Designing a minibinder against a DUF3168 domain-containing protein

The binder covers a surface where a helix lies beside an exposed strand edge on its target, a DUF3168 domain-containing protein from an Afipia species. All statements about binding here rest on computed structures, and neither structures nor outcomes come from measurement.

Target sequence: MRQAVRMALVEDGGVSVVLGGPYIYSDVPVNGIYPYVSLGEIEPAGDRDDEWQLTVHAWSQGRQGDAQAIAGALLGALDDAPLRIEQNRCFELRFSLADIRREKRRVYRTTVVFRLRSGEAILGGNNADE

Starting binder: MSEPFKINSENMKKLAEVVKDEDVNVKHKEEPDNIYIKVTPADGDPSFVLIIDLEKEDLTLEEVIEQIKSFLEEVR

Predicted complex (target, then binder):
Amino acid sequence: MRQAVRMALVEDGGVSVVLGGPYIYSDVPVNGIYPYVSLGEIEPAGDRDDEWQLTVHAWSQGRQGDAQAIAGALLGALDDAPLRIEQNRCFELRFSLADIRREKRRVYRTTVVFRLRSGEAILGGNNADE
Amino acid sequence: MSEPFKINSENMKKLAEVVKDEDVNVKHKEEPDNIYIKVTPADGDPSFVLIIDLEKEDLTLEEVIEQIKSFLEEVR
């Protein structure tokens, strides 16, 4: 799941613009330069068996607006788009939370949380409601 | 012309312009029935909290922006 998300971010033009490159990491390098995105853990969300939570962090230097723009790019890349995971499986990601916080002067930590549901939602749930 | 406010890439971009030079923390949370927006001065209190009822379509993007701007003027 994390690898599919990383590839989606690397391939997204909006993310590439706000980062200035494919700076999306699972393991952040010791001398990483802002801005970059790091992928957090995928954990069970709530009490449901078929729902997970992905936390995405970003670090940037500049202004609040720069951090907001990164959050917006992450939304554009991941929210409401099916992600293909290994062959014929898809996950549906849905925005849950964005927390854009100044950690120190001109340094911002952006946290975006997505809910993930397994690919069955595309075939079973959505078609039934239409 | 104005839609009910939603959290998406376009609206996040527009909010970024509103807060871009402000020394604040911003939190957005989406629940099934509402949206929660919190703006807090980076150095403390008070916080501004806005809750948007998605079923009532209470607020447009423009109305959300105006309320945030009003708070920002008050804390300067």
């Amino acid at each position: 799941m994390r690898q599919a998300v990383r590839m989606a971010l690397v391939e997204d033009g909006g993310v590439s613009v706000v980062l200035g490159g494919p700076y999306i990491y699972s393991d952040v390098p010791v001398n990483g330069i802002y801005p970059y995105v790091s992928l957090g853990e995928i954990e069970p969300a709530g009490d449901r068996d078929d729902e997970w939570q992905l936390t995405v962090h970003a670090w940037s230097q500049g202004r609040q607006g720069d951090a907001q723009a990164i959050a917006g790019a992450l939304l554009g890349a991941l929210d409401d788009a099916p992600l293909r995971i290994e062959q014929n499986r898809c996950f549906e990601l849905r925005f849950s939370l964005a927390d854009i916080r100044r950690e120190k002067r001109r340094v911002y930590r952006t946290t975006v949380v997505f809910r993930l549901r397994s690919g069955e939602a595309i075939l079973g749930g959505n078609n039934a409601d239409e | 012309m104005s839609e009910p406010f939603k959290i998406n890439s376009e609206n996040m971009k527009k909010l970024a312009e509103v807060v871009k030079d402000e020394d604040v923390n911003v939190k957005h949370k989406e629940e099934p029935d509402n949206i929660y927006i919190k703006v807090t001065p980076a150095d403390g209190d008070p916080s501004f909290v806005l809750i948007i009822d998605l079923e009532k379509e209470d607020l447009t993007l423009e109305e959300v922006i105006e309320q945030i701007k009003s708070f920002l003027e008050e804390v300067r």

The binder's first helix rests along the target helix from Q64 to L75, and its first strand pairs with the backbone of target S96, A98 and I100. Between these elements, binder D21 and D23 form salt bridges with target R63 and R102, respectively. Each design below makes substitutions in the running best, initially the starting binder, and is compared with it.

1. Binder loop residue A42 just grazes target R102. What does A42E do? Prediction: a large loss of binding, and the starting binder stays. No reliable complex emerges. Glutamate might be expected to pair with arginine, so this contact does not explain the loss.

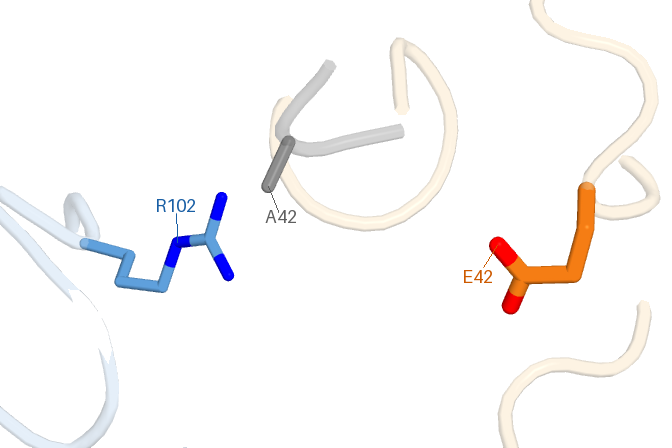
A42E overlaid on the earlier pose, with the old side chain gray, the new one orange and target R102 blue. Throughout, dashed lines are the polar contacts of just the one model drawn; the text goes by what most predictions agree on, which may be fewer bonds.

2. In the binder's first strand, V26 pairs backbone to backbone with target I100. How does V26R fare? Prediction: binding is sharply reduced, and V26 stays. The binder's placement becomes uncertain. A long, charged side chain is probably hard to accommodate between the target's strand and helix.

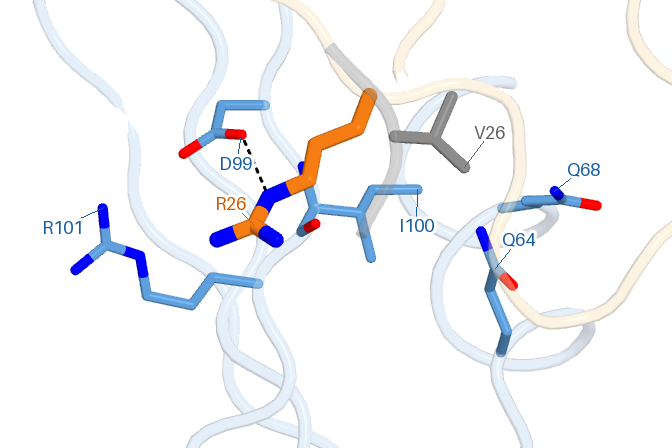
V26R among target Q64, Q68, D99, I100 and R101.

3. Binder loop residue E22 lightly brushes target Q64 and Y108. What follows from reversing its charge with E22K? Prediction: a large loss, so the design is dropped. It has no dependable bound arrangement. Lysine may be unwelcome in a loop near the target's arginines, though the contacts do not establish this.

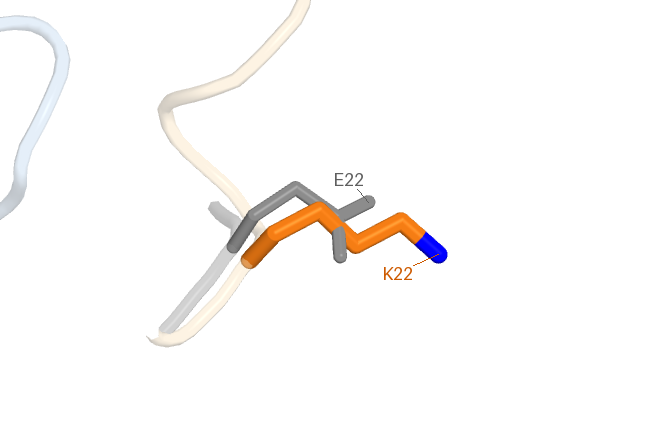
E22K overlaid on the earlier pose, with no target residue near enough to draw.

4. What if binder A42, at the fringe of target R102, grows through A42I? Prediction: binding is improved, and this design becomes the running best. I42 now rests against target R102. The larger hydrocarbon side chain probably reaches the nonpolar stem of the arginine, a contact for which glutamate is less suited.

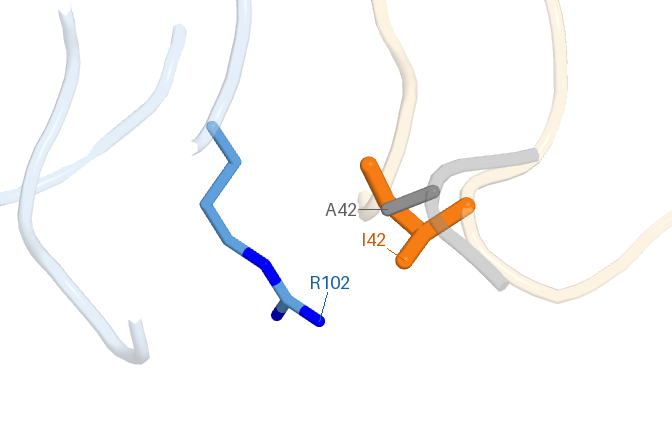
A42I beside target R102.

5. In the binder's first helix, S9 hydrogen-bonds to the backbone of target G72, and L15 skims target Q68. What do S9N and L15I do together? Prediction: they greatly impair binding, and neither is kept. The complex cannot be modelled reliably. Asparagine may crowd the target backbone, or isoleucine may disturb the binder helix, but their effects cannot be separated.

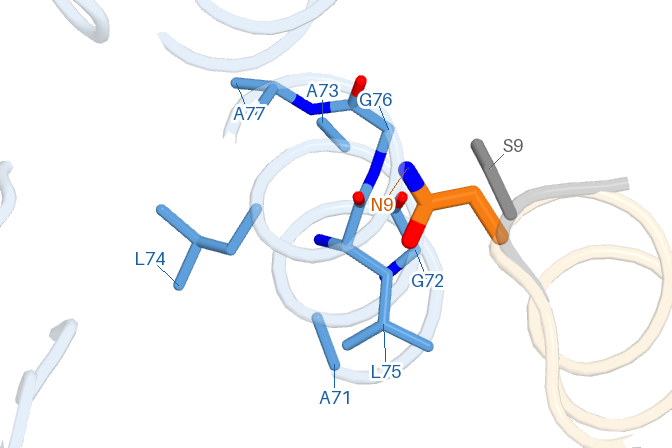
S9N overlaid on the earlier pose, facing target A71 through A77.

6. Binder E22 has only marginal contact with target Q64 and Y108. How does the aromatic substitution E22F compare? Prediction: a large loss, and E22 is retained. No convincing pose appears. Since lysine also fares badly, glutamate may support the loop's shape or charge in a way its contacts do not reveal.

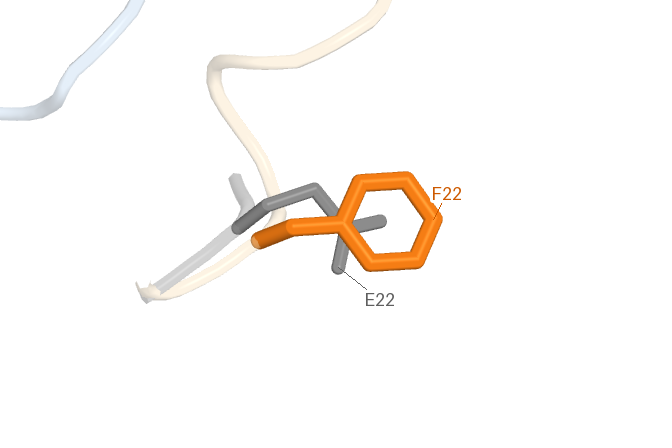
E22F overlaid on the earlier pose, with no target residue within drawing range.

7. Binder helix residue M12 lies against target A71 and G72. What is the effect of M12I? Prediction: binding is essentially unchanged, and M12 stays. I12 covers the same residues, suggesting that either hydrophobic side chain suits this patch. Elsewhere, binder K13 meets target G72, while binder H28 loses its hydrogen bond to target Q68.

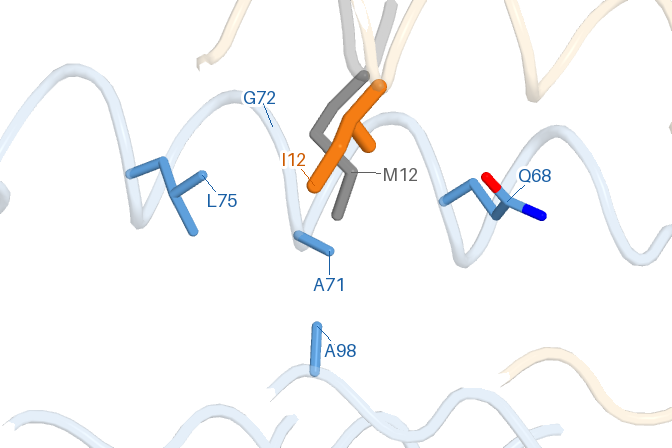
M12I with target Q68, A71, G72, L75 and A98.

8. Binder V26 pairs with the backbone of target I100, and binder I42 leans on target R102. What comes of V26M with I42V? Prediction: little change, so neither is carried forward. M26 keeps the pairing and reaches target Q64, V42 still touches target R102, and binder V19 gains contact with target Q68. Tolerance of methionine suggests that arginine's trouble at position 26 involves charge more than length alone.

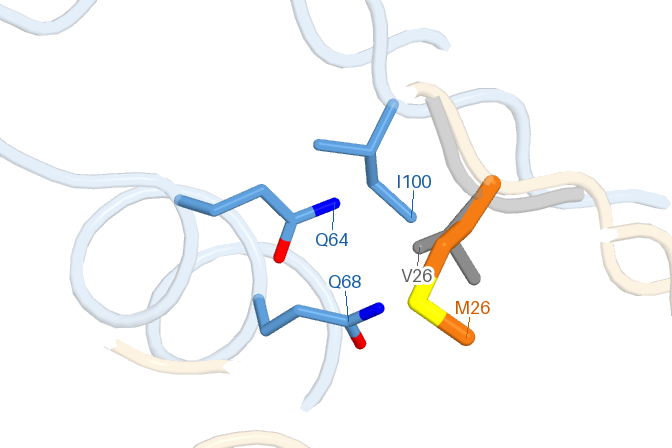
V26M with target Q64, Q68 and I100.

9. Binder strand residue K27 lies across target L97. Does K27L alter binding? Prediction: binding stays about level, and the running best keeps K27. Leucine touches target L97 and also D99. Lysine's hydrocarbon stem probably already supplies much of the packing that leucine offers.

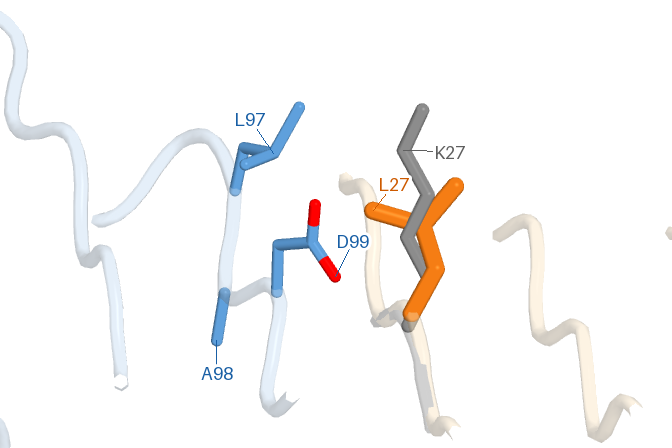
K27L beside target L97, A98 and D99.

10. Binder loop residue K20 makes backbone hydrogen bonds with target Q64 and G65, and its charge sits near the similarly positive target R63. What does K20R change? Prediction: no appreciable gain or loss, and the design is set aside. R20 keeps those bonds, rests on target G65 and no longer has the close charge contact. The backbone may be this position's main contribution.

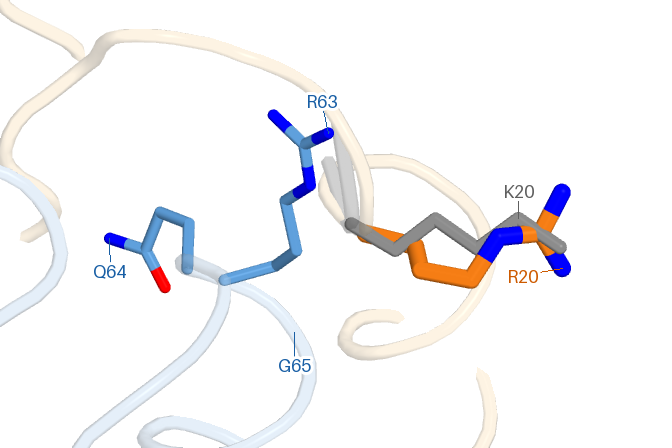
K20R near target R63, Q64 and G65.

11. At the start of the binder strand, V24 only skirts target Q64 and Y108 in the running best. How does V24R fare? Prediction: binding is greatly reduced, so V24 remains. The binder has no well-defined position on the target. Valine may help hold the strand's shape, and arginine adds positive charge near an already positive surface.

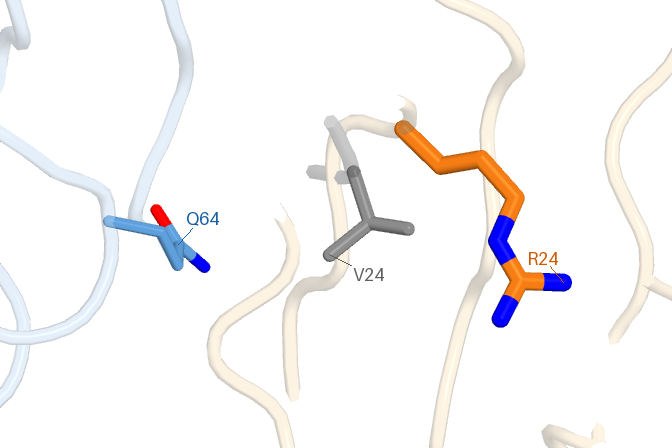
V24R overlaid on the earlier pose beside target Q64.

12. Binder loop residues I7 and I42 contact target F95 and R102, respectively. What happens when I7V and I42V shorten both? Prediction: a large loss, and both isoleucines stay. No trustworthy complex results. Because I42V is tolerated in design 8, poorer packing against target F95 is a plausible cause, although I7V is not tested alone.

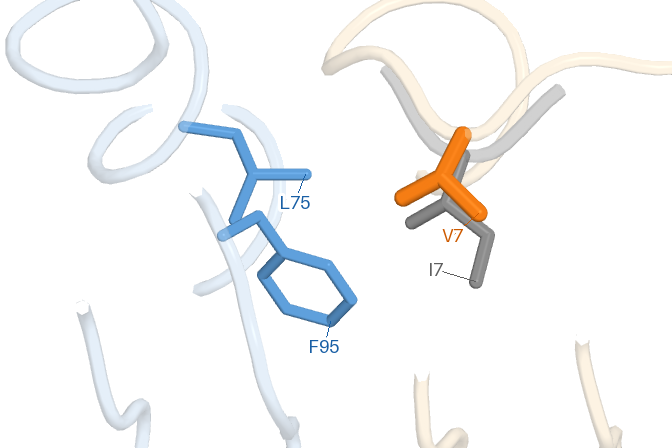
I7V overlaid on the earlier pose near target L75 and F95.

13. Binder helix residue V19 touches target Q64, and binder loop residue D21 forms a salt bridge with target R63. What do V19A and D21E do? Prediction: the pair severely impairs binding and is discarded. The bound arrangement is uncertain. Alanine may remove useful packing, or the longer glutamate may misplace the charge.

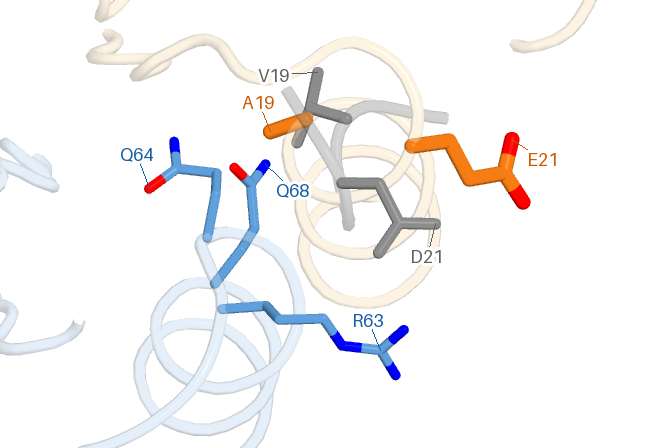
V19A and D21E overlaid on the earlier pose with target R63, Q64 and Q68.

14. Just before the binder helix, N8 makes glancing contact with target L75. What is the effect of lengthening it with N8Q? Prediction: binding falls steeply, and N8 stays. The model cannot place the binder with confidence. So faint a contact does not explain this, but a short polar side chain may help shape the start of the helix.

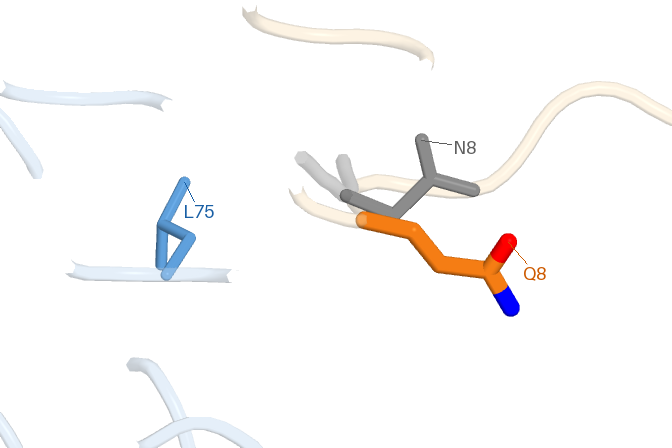
N8Q beside target L75.

15. Binder V19 meets target Q64 from the helix, and binder K29 meets target L97 from the strand. How do V19S and K29N fare together? Prediction: a large loss, with neither retained. No dependable pose is found. Both substitutions remove nonpolar surface. The loss in design 13 also casts suspicion on shrinking V19, but neither design isolates it.

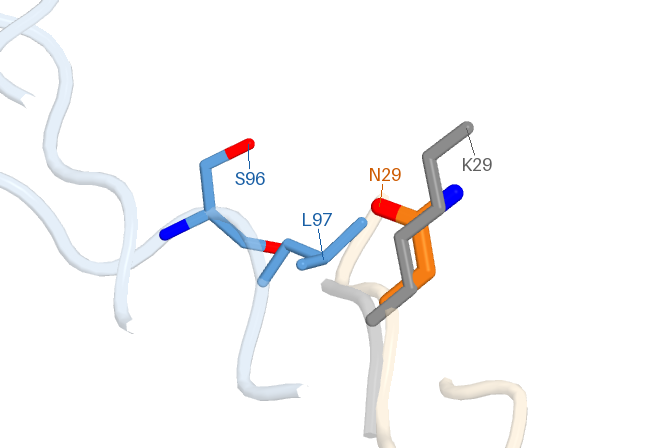
K29N overlaid on the earlier pose by target S96 and L97.

16. Binder strand residue H28 hydrogen-bonds to target Q68, and both touches target A98 and pairs with its backbone. What does H28F do? Prediction: a gain in binding, making this the running best. F28 keeps the contacts with target A98 and nestles against target Q68 and I100, while binder M12 gains a backbone hydrogen bond to target Q68. A nonpolar ring probably fills the space between target helix and strand well enough to outweigh losing histidine's hydrogen bond.

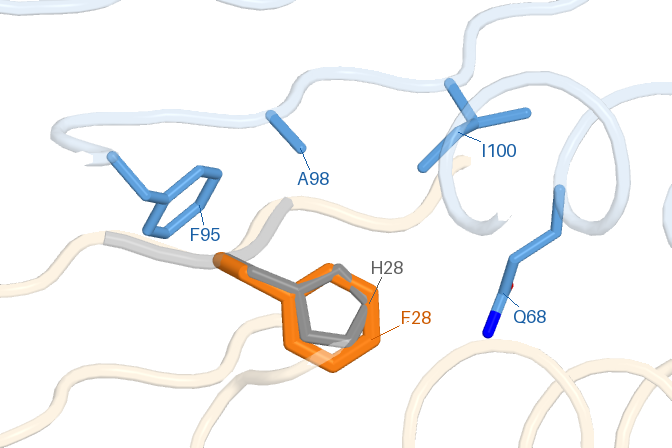
H28F among target Q68, F95, A98 and I100.

17. Binder M1, at the chain's tip, has no lasting target contact, while binder K20 now pairs with the backbone of target G65. What follows from M1G with K20G? Prediction: binding is improved, and both enter the running best. G20 keeps the backbone bond, binder A16 reaches target A69, and binder V26 reaches target Q64, although binder D21 loses its salt bridge to target R63. Glycine may let the loop settle closer, but a contribution from M1G cannot be excluded.

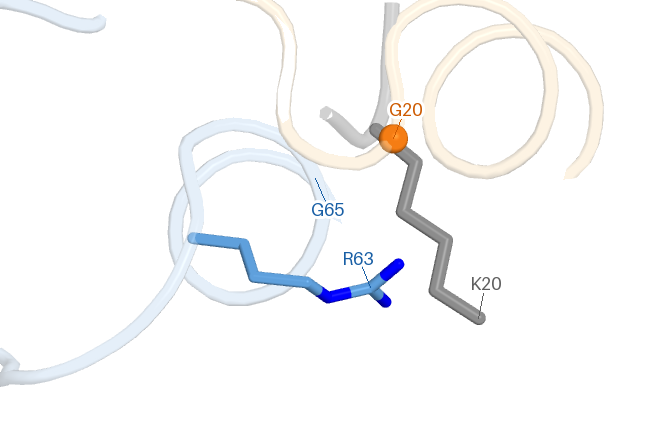
K20G near target R63 and G65.

18. Binder loop residue N8 still only grazes target L75. How does N8T compare? Prediction: binding is about the same, so N8 is kept. T8 touches target L75 just as lightly, and binder K13 gains contact with target A73. Set beside N8Q, this fits a preference for short polar side chains ahead of the helix.

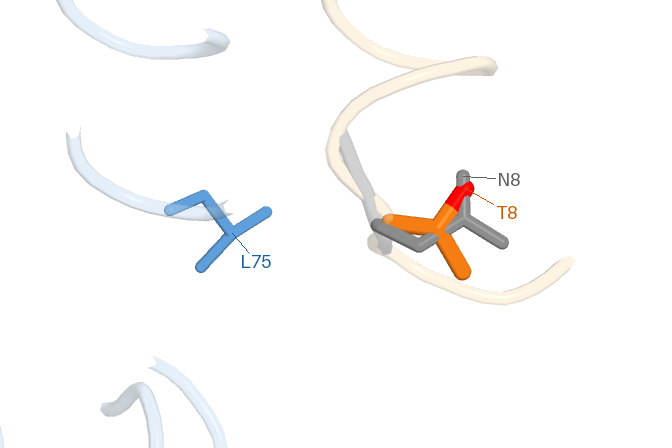
N8T beside target L75.

The best design overall is design 17, carrying M1G, K20G, H28F and A42I. Its predicted binding is greatly improved over the start, and its interface is modelled with confidence.

Final binder: GSEPFKINSENMKKLAEVVGDEDVNVKFKEEPDNIYIKVTPIDGDPSFVLIIDLEKEDLTLEEVIEQIKSFLEEVR

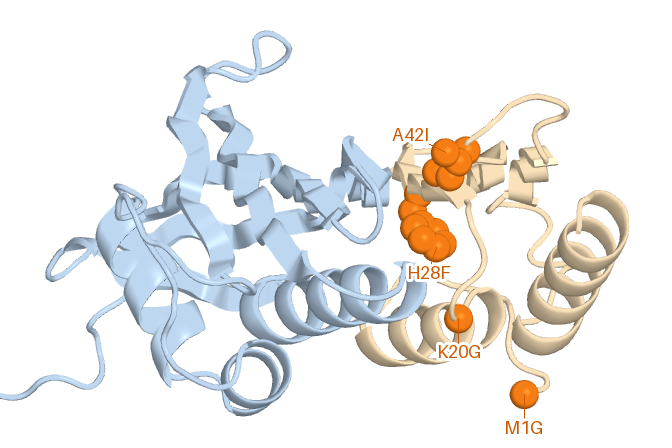
The final complex, with the target pale blue, the binder pale orange and side chains that differ from the start as orange spheres.

The predictions favor a binder that pairs its strand with the backbone of target S96, A98 and I100 through positions 30, 28 and 26, and lays S9, M12, A16 and V19 along the target helix. The clearest preferences are hydrophobic: phenylalanine at binder position 28, between target Q68, A98 and I100, and isoleucine at 42, against target R102. Binder positions 12 and 26 accept alternative nonpolar side chains, and 27 accepts lysine or leucine. Position 20 bonds through its backbone, with glycine favored there in combination with M1G.

The predictions also favor keeping a short polar residue at binder position 8 and the acidic loop, including E22 and the D23 salt bridge to target R102. They disfavor arginine at binder positions 24 and 26, glutamate at 42, glutamine at 8, and lysine or phenylalanine at 22. Keeping binder I7, S9, L15, V19, D21 and K29 is the cautious choice, though that evidence comes only from paired substitutions.